User: A lysine near the end of one target helix sits in a cluster of aromatic and polar side chains from an 89-residue minibinder. The target is a J domain-containing protein from Campylobacterales, possibly just one domain of it.

Target: MSYEDFIKAVEIFGIISTMSKKDIKKRYLKLSKKYHPDVEGGSNEKFMELKKAYDTLQEYMENYSYSFEIDDFKRQFPSFTNYKNWVK

Starting binder: SLPDGDYTVEIYRNDDDEFAELYPYIVEITSKRHVAYINVTKSGNVMGFLFDKNLNLLAVGDDVSDLDEETRRFYLQAKEEAIELVRAQ

The two are predicted to dock like this:
């Protein structure tokens, strides 16, 4: 994976900053309807480009190192913090 | 006939403009080996897409001639399940 491949994949999927793995899959499925060569308006070139972009994002996510520090958890999931914003 | 946990099923409204006029619902059925993405209406009309577990495309619509028997059976069953699920909505 080159960073050019990554940038292109992010552009194809319309990712501004963050997107969940589940939502990336959903967007691939939706885009595959538009660009599949057997569907009106699609092409083999567009579909191959889409599939390559999806595979690039999968490689990125598979090699991503997550933080397991509690402060990062709290930033990612604020609804799981002290609901309890009244807790000291 | 399928045990709980063999398949993940998700149903939602189709938001693709013209596609949604013909097929208001999407049913996604995910197994260990396949993803069936079924555009469907309550009247029983479907436009399906079948993918392998790596999301390579295996079939579109009614063309199942290149599928092995087990994969063809899954795809056809997925289409029938999709119709039943949206009719229960």
């Amino acid at each position: 994976m080159s960073y050019e491949d990554f940038i292109k994949a992010v552009e194809i999927f319309g990712i501004i900053s963050t997107m969940s793995k589940k939502d990336i899959k959903k967007r691939y499925l939706k885009l595959s309807k538009k660009y599949h060569p057997d569907v009106e308006g699609g092409s083999n070139e567009k579909f191959m480009e889409l599939k390559k972009a999806y595979d690039t994002l999968q490689e990125y996510m598979e090699n991503y190192s997550y933080s397991f520090e509690i402060d990062d958890f709290k930033r990612q999931f604020p609804s799981f913090t002290n609901y309890k914003n009244w807790v000291k | 006939s399928l045990p709980d946990g063999d398949y993940t099923v998700e149903i939602y409204r189709n938001d693709d403009d013209e596609f949604a006029e013909l097929y208001p619902y999407i049913v996604e059925i995910t197994s260990k080996r396949h993803v069936a993405y079924i555009n469907v209406t309550k009247s029983g009309n479907v436009m399906g897409f079948l993918f392998d577990k790596n999301l390579n495309l295996l079939a579109v619509g009614d063309d199942v001639s290149d599928l092995d028997e087990e994969t063809r059976r899954f795809y056809l069953q997925a289409k029938e399940e999709a119709i039943e699920l949206v009719r229960a909505q």

How do they fit together?

Advisor: That lysine is K33, met by binder N14, D16, F19, Y37, N39 and F49. Binder E10 and D15 pair with other target lysines, while binder F51, L55 and L57 cover a hydrophobic patch of target Y28, L29, F47 and Y54. All structures and binding outcomes here are computed predictions, not measurements. Each mutant is compared with the working design, meaning the best so far.

User: What happens with Y37F and L55I in the binder?

Advisor: The mutant is predicted to bind far more weakly than the start. Binder Y37 originally lies against target L29 and K33 and hydrogen-bonds to K33, while L55 rests on target Y28 and Y54. Phenylalanine lacks the hydroxyl and isoleucine branches closer to the backbone. Either could matter, but the mutant has no reliable pose to inspect.

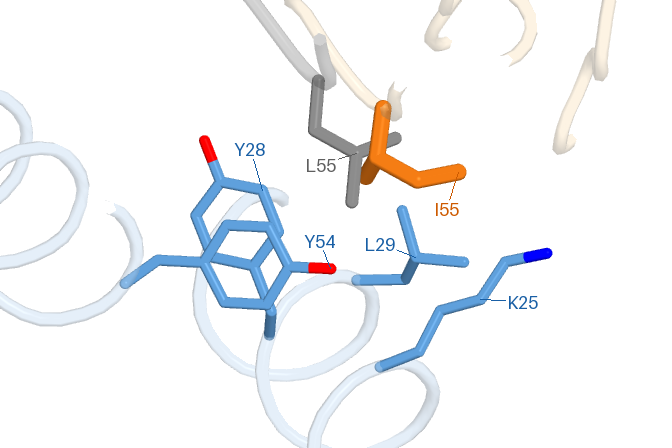
L55I near target K25, Y28, L29 and Y54, with the old side chain gray, the new one orange and target residues blue. Only one of the repeated predictions is pictured each time, with dashes for its possible hydrogen bonds; the text goes by what most predictions agree on, which may be fewer bonds.

User: And E28D, T30V and V60I?

Advisor: These are expected to reduce affinity. In the starting binder, E28 touches target L29, T30 hydrogen-bonds to K25, and V60 meets H36. The new contacts are uncertain, though aspartate has less reach and valine cannot form threonine's side-chain hydrogen bond.

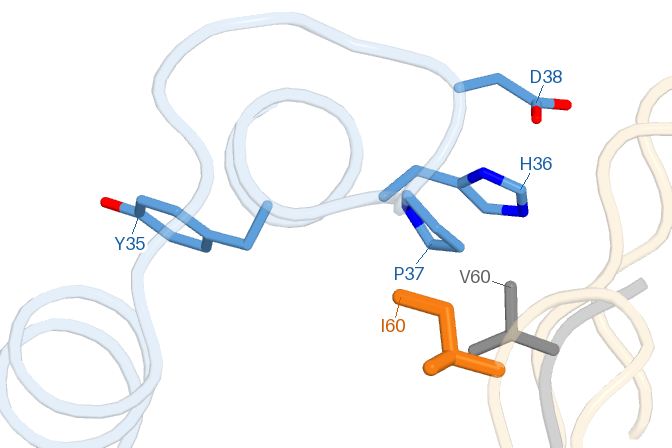
V60I beside target Y35, H36, P37 and D38.

User: What about E28D with Y37H and L55G?

Advisor: That mutant scores far below the start and cannot be placed with confidence. Glycine removes the side chain covering target Y28 and Y54, and histidine offers L29 and K33 a smaller ring. Together with the shorter acid, this plausibly strips away hydrophobic contact.

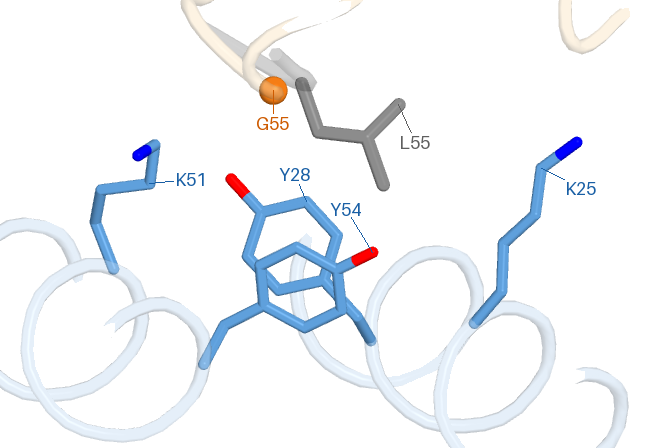
L55G laid onto the earlier design's pose, with target K25, Y28, K51 and Y54.

User: How do T30E, N45S and L55M fare?

Advisor: They are expected to enhance affinity, and all three enter the working design. Binder E30 forms a salt bridge with target K25 where threonine makes a hydrogen bond. Flexible M55 keeps leucine's packing and backbone hydrogen bond to target Y28, and also reaches K25 and L29, although binder V35 loses K25. Position 45 has no stable target contact before or after, so the other two mutations are the likelier contributors.

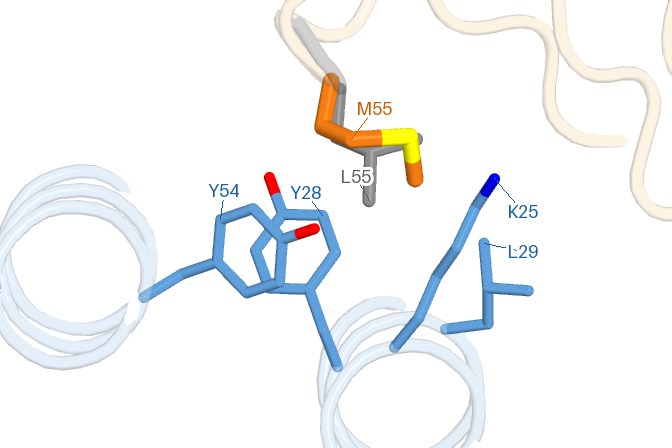
L55M among target K25, Y28, L29 and Y54.

User: What do N39D, M55N and V60I do?

Advisor: Predicted binding is far weaker than for the working design, with no dependable pose. Short, polar asparagine seems a poor substitute for methionine against target Y28, L29 and Y54. The mutations also alter binder N39, which hydrogen-bonds to target K33, and V60 beside target H36, so the cause may be shared.

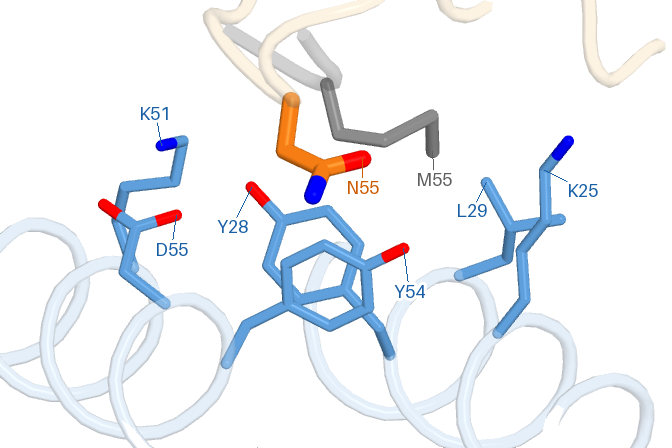
M55N overlaid on the earlier design's pose, with target K25, Y28, L29, K51, Y54 and D55.

User: And E10W, E28Y and V60N?

Advisor: This mutant scores about level with the working design, which stays. Binder E10 and E28 give up their salt bridges to target K26. In exchange, W10 lies along K22 and K26, and Y28 packs against K25 and L29 and hydrogen-bonds to K25. Binder N60 still touches target H36 and adds a hydrogen bond. Lysine has a long hydrocarbon stem, so packing against it may offset the lost charge pairs.

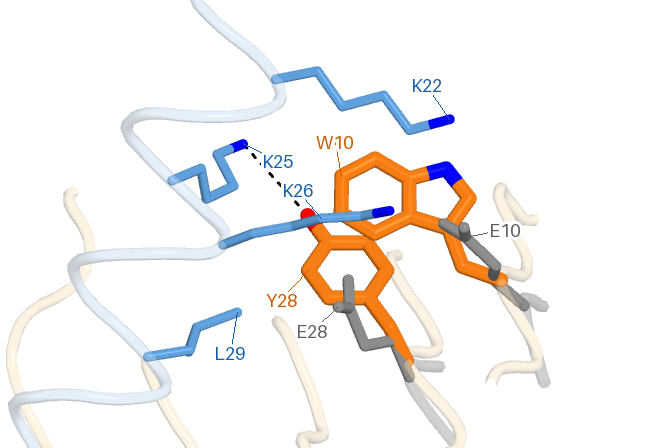
E28Y and E10W with target K22, K25, K26 and L29.

User: What of N14E, F19L and F51V?

Advisor: They are expected to reduce affinity greatly. Beforehand, binder N14 hydrogen-bonds to target K33, F19 leans on that lysine, and F51 spans Y28, L29 and S32. No trustworthy arrangement emerges afterward, but trading both rings for smaller side chains probably leaves gaps.

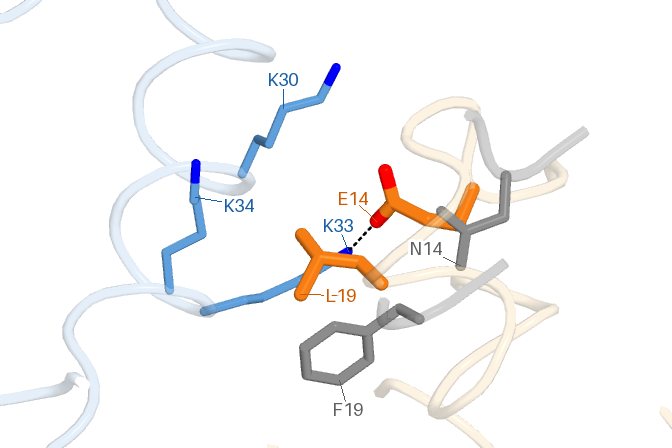
F19L and N14E near target K30, K33 and K34.

User: How about Y12E, F51W and V60Y?

Advisor: The combination scores far below the working design, and its contacts are unresolved. Binder Y12 only grazes target K26, whereas F51 and V60 already sit against the target. Larger rings might crowd target Y28, L29 and H36.

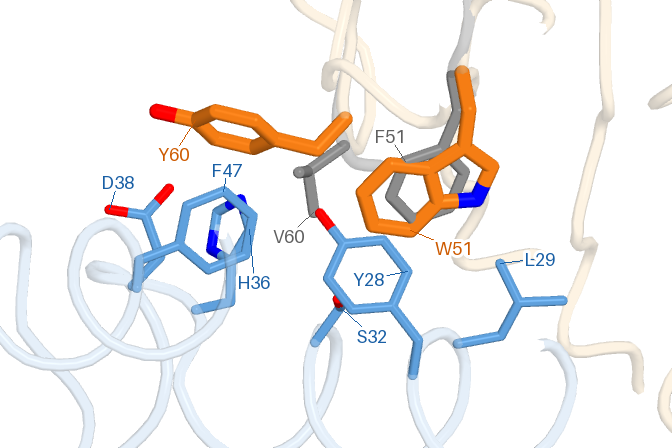
F51W and V60Y with target Y28, L29, S32, H36, D38 and F47.

User: What follows from E30T, Q77E and R87K?

Advisor: This mutant is predicted to bind more weakly. Binder position 30 returns from a salt bridge to a hydrogen bond with target K25. Binder Y12 and V35 gain packing, but E28 loses its bridge to target K26, F49 loses H36, and M55 loses K25. Positions 77 and 87 make no lasting target contact in either form, which suggests, without proving, that E30 is useful.

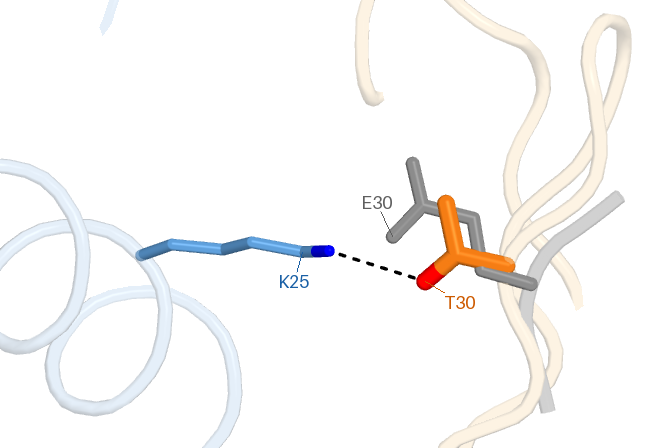
E30T beside target K25.

User: And D16Y with M55F?

Advisor: A large drop in affinity is expected. Tyrosine removes the charge with which binder D16 bridges target K30 and K33, and a rigid phenylalanine may not fit where methionine bends among K25, Y28, L29 and Y54. Without a credible pose, both explanations remain inferences.

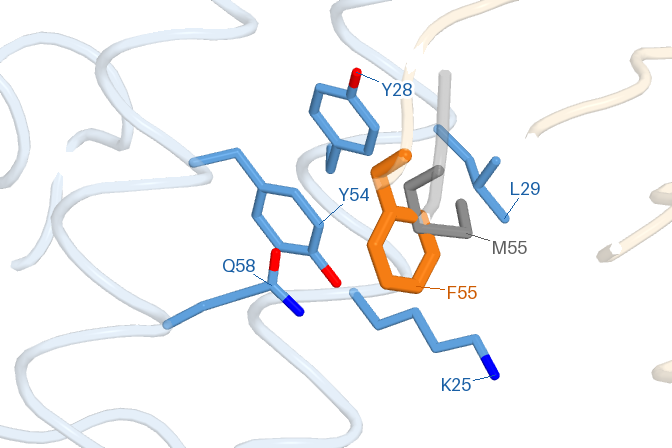
M55F among target K25, Y28, L29, Y54 and Q58.

User: Where do Y12Q, Y37I and F49Y land?

Advisor: They score far below the working design, with no settled binding mode. Isoleucine lacks the ring and hydroxyl that binder Y37 presents to target L29 and K33. F49Y adds a hydroxyl to a ring packed against target K33 and H36, which may also cost something, while Y12Q changes only a glancing contact.

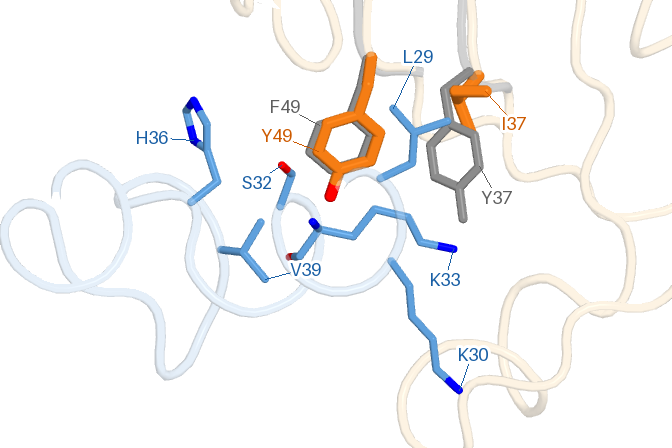
F49Y and Y37I with target L29, K30, S32, K33, H36 and V39.

User: What if Y37I comes with E10D instead?

Advisor: Binding is again predicted to be far weaker, and the geometry is uncertain. Aspartate may fall short of target K26, the partner of binder E10. Still, every mutant so far that replaces Y37 fares much worse, which points to that tyrosine even though it never changes alone.

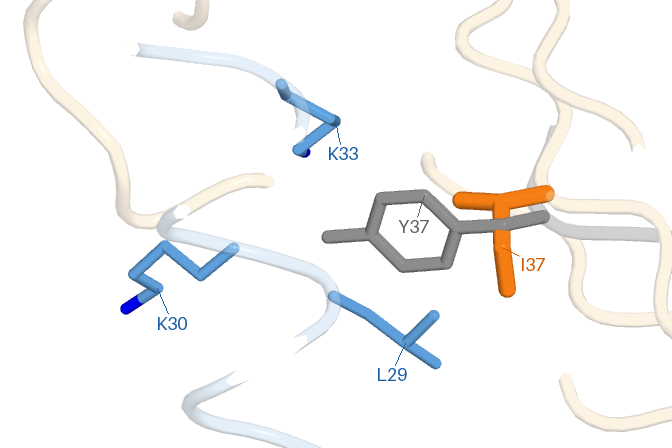
Y37I near target L29, K30 and K33.

User: And D16Q, E28Q and N56E?

Advisor: These are expected to reduce affinity sharply. The glutamines neutralize binder acids paired with target K26, K30 and K33, and N56E replaces a hydrogen-bond partner of target K51. Glutamate could in principle pair with K51, but there is no firm pose to tell which change does the harm.

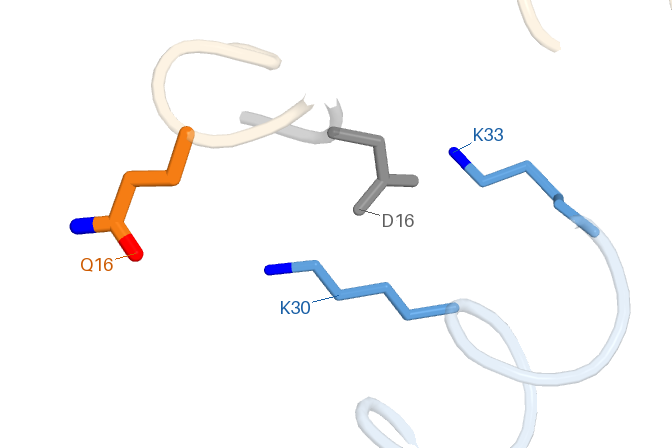
D16Q placed on the earlier design's pose, with target K30 and K33.

User: How do N14D, D15E and E28L compare?

Advisor: The mutant scores above the working design and takes its place. Binder position 14 trades a hydrogen bond to target K33 for a salt bridge with K30, which position 15 releases. Binder D17 now packs against K30 and takes over the K33 bridge from D16. Binder L28 gives up the bridge to target K26 but offers L29 a nonpolar partner, and binder Y12 settles against K26. The gain may come from the rearranged acidic loop, the leucine or both.

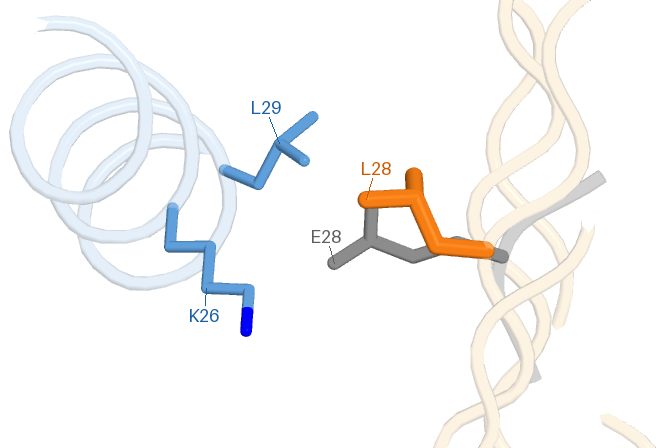
E28L beside target K26 and L29.

User: What about E10Q, D16T and L57I?

Advisor: They are predicted to weaken binding greatly, leaving no convincing pose. E10Q removes the charge that pairs with target K22 and K26, and L57I reshapes the side chain on target F47. Binder D16 now only brushes K30. Since the earlier mutant containing E10W holds level, lost charge alone is an incomplete explanation.

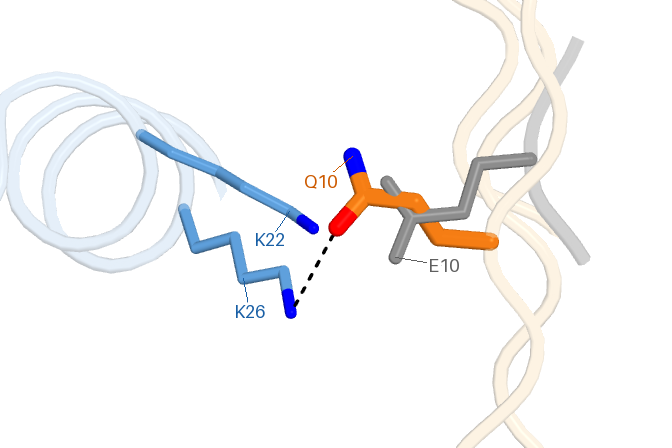
E10Q near target K22 and K26.

User: And Y12K, D17Y and N39Y?

Advisor: This set scores far below the working design, and its placement is unreliable. Y12K puts a positive charge by target K26, D17Y removes the acid bridging K33, and N39Y swaps a compact hydrogen-bond partner of K33 for a bulky ring. Repulsion, lost pairing and crowding are all plausible.

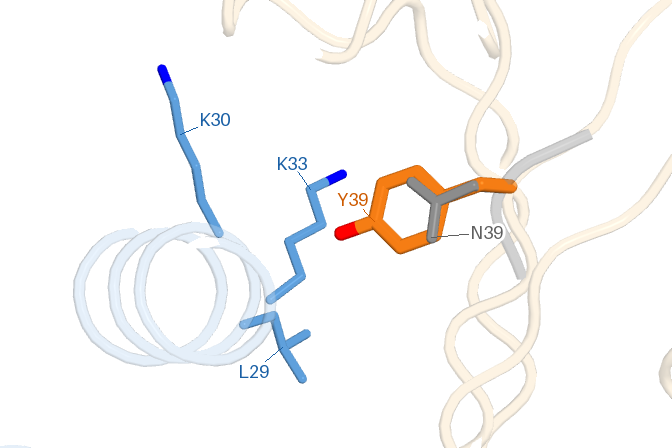
N39Y superimposed on the earlier design's pose, with target L29, K30 and K33.

User: What do M47Y and F49M give?

Advisor: The mutant is predicted to bind more tightly and becomes the working design. Binder M47 has no persistent target contact, whereas Y47 lies against K33. Binder M49 retains phenylalanine's contact with target K33 and adds S32, and binder N39 now packs against K33 too. Flexible methionine may make room for the neighboring ring, though their contributions cannot be separated.

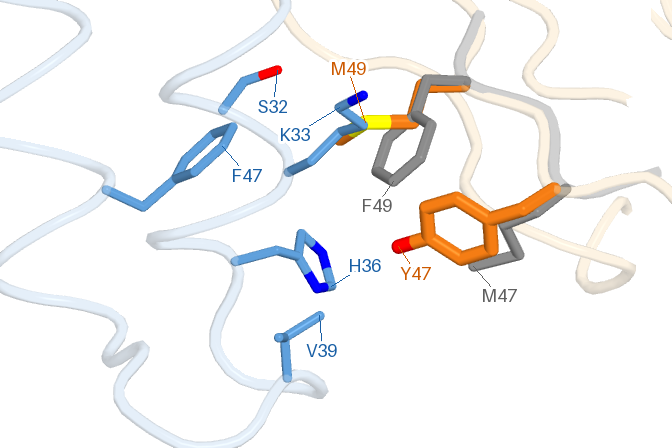
F49M and M47Y with target S32, K33, H36, V39 and F47.

User: Which design is best overall?

Advisor: That one, which scores far above the start and has a confidently predicted interface. It carries N14D, D15E, E28L, T30E, N45S, M47Y, F49M and L55M.

Final binder: SLPDGDYTVEIYRDEDDEFAELYPYIVLIESKRHVAYINVTKSGSVYGMLFDKNMNLLAVGDDVSDLDEETRRFYLQAKEEAIELVRAQ

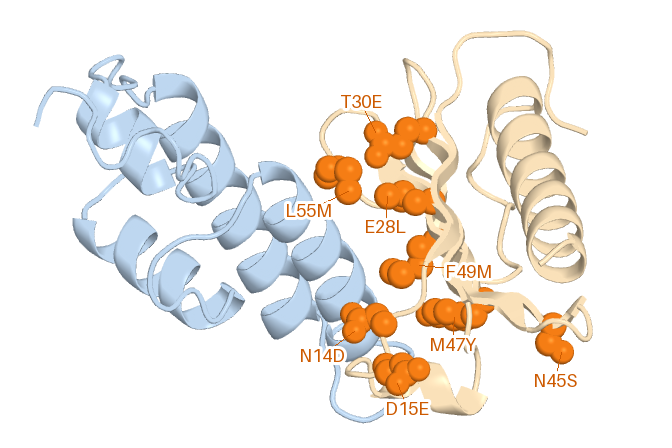
The whole final complex, with the target pale blue, the binder pale orange and side chains that differ from the start as orange spheres.

User: So what does this target want from a binder?

Advisor: The predictions favor meeting its lysines with both charge and packing, though grouped mutations make each preference an inference. Acids at binder positions 10, 14, 17 and 30 pair with target K26, K30, K33 and K25, respectively. Binder F19, Y37, Y47 and M49 surround K33 with aromatic and nonpolar surface, while Y37 and N39 supply hydrogen bonds.

On the hydrophobic patch, they favor binder L28 against target L29, F51 against Y28 and L29, flexible M55 across Y28, L29 and Y54, and L57 on F47. Binder positions 10, 28 and 60 show some latitude when replacements make contacts of their own.

The predictions argue against replacing binder Y37, shrinking or enlarging F51, and putting glycine, asparagine, isoleucine or phenylalanine at position 55. They also disfavor removing paired acids without compensating contacts, or adding positive charge opposite this lysine-rich face.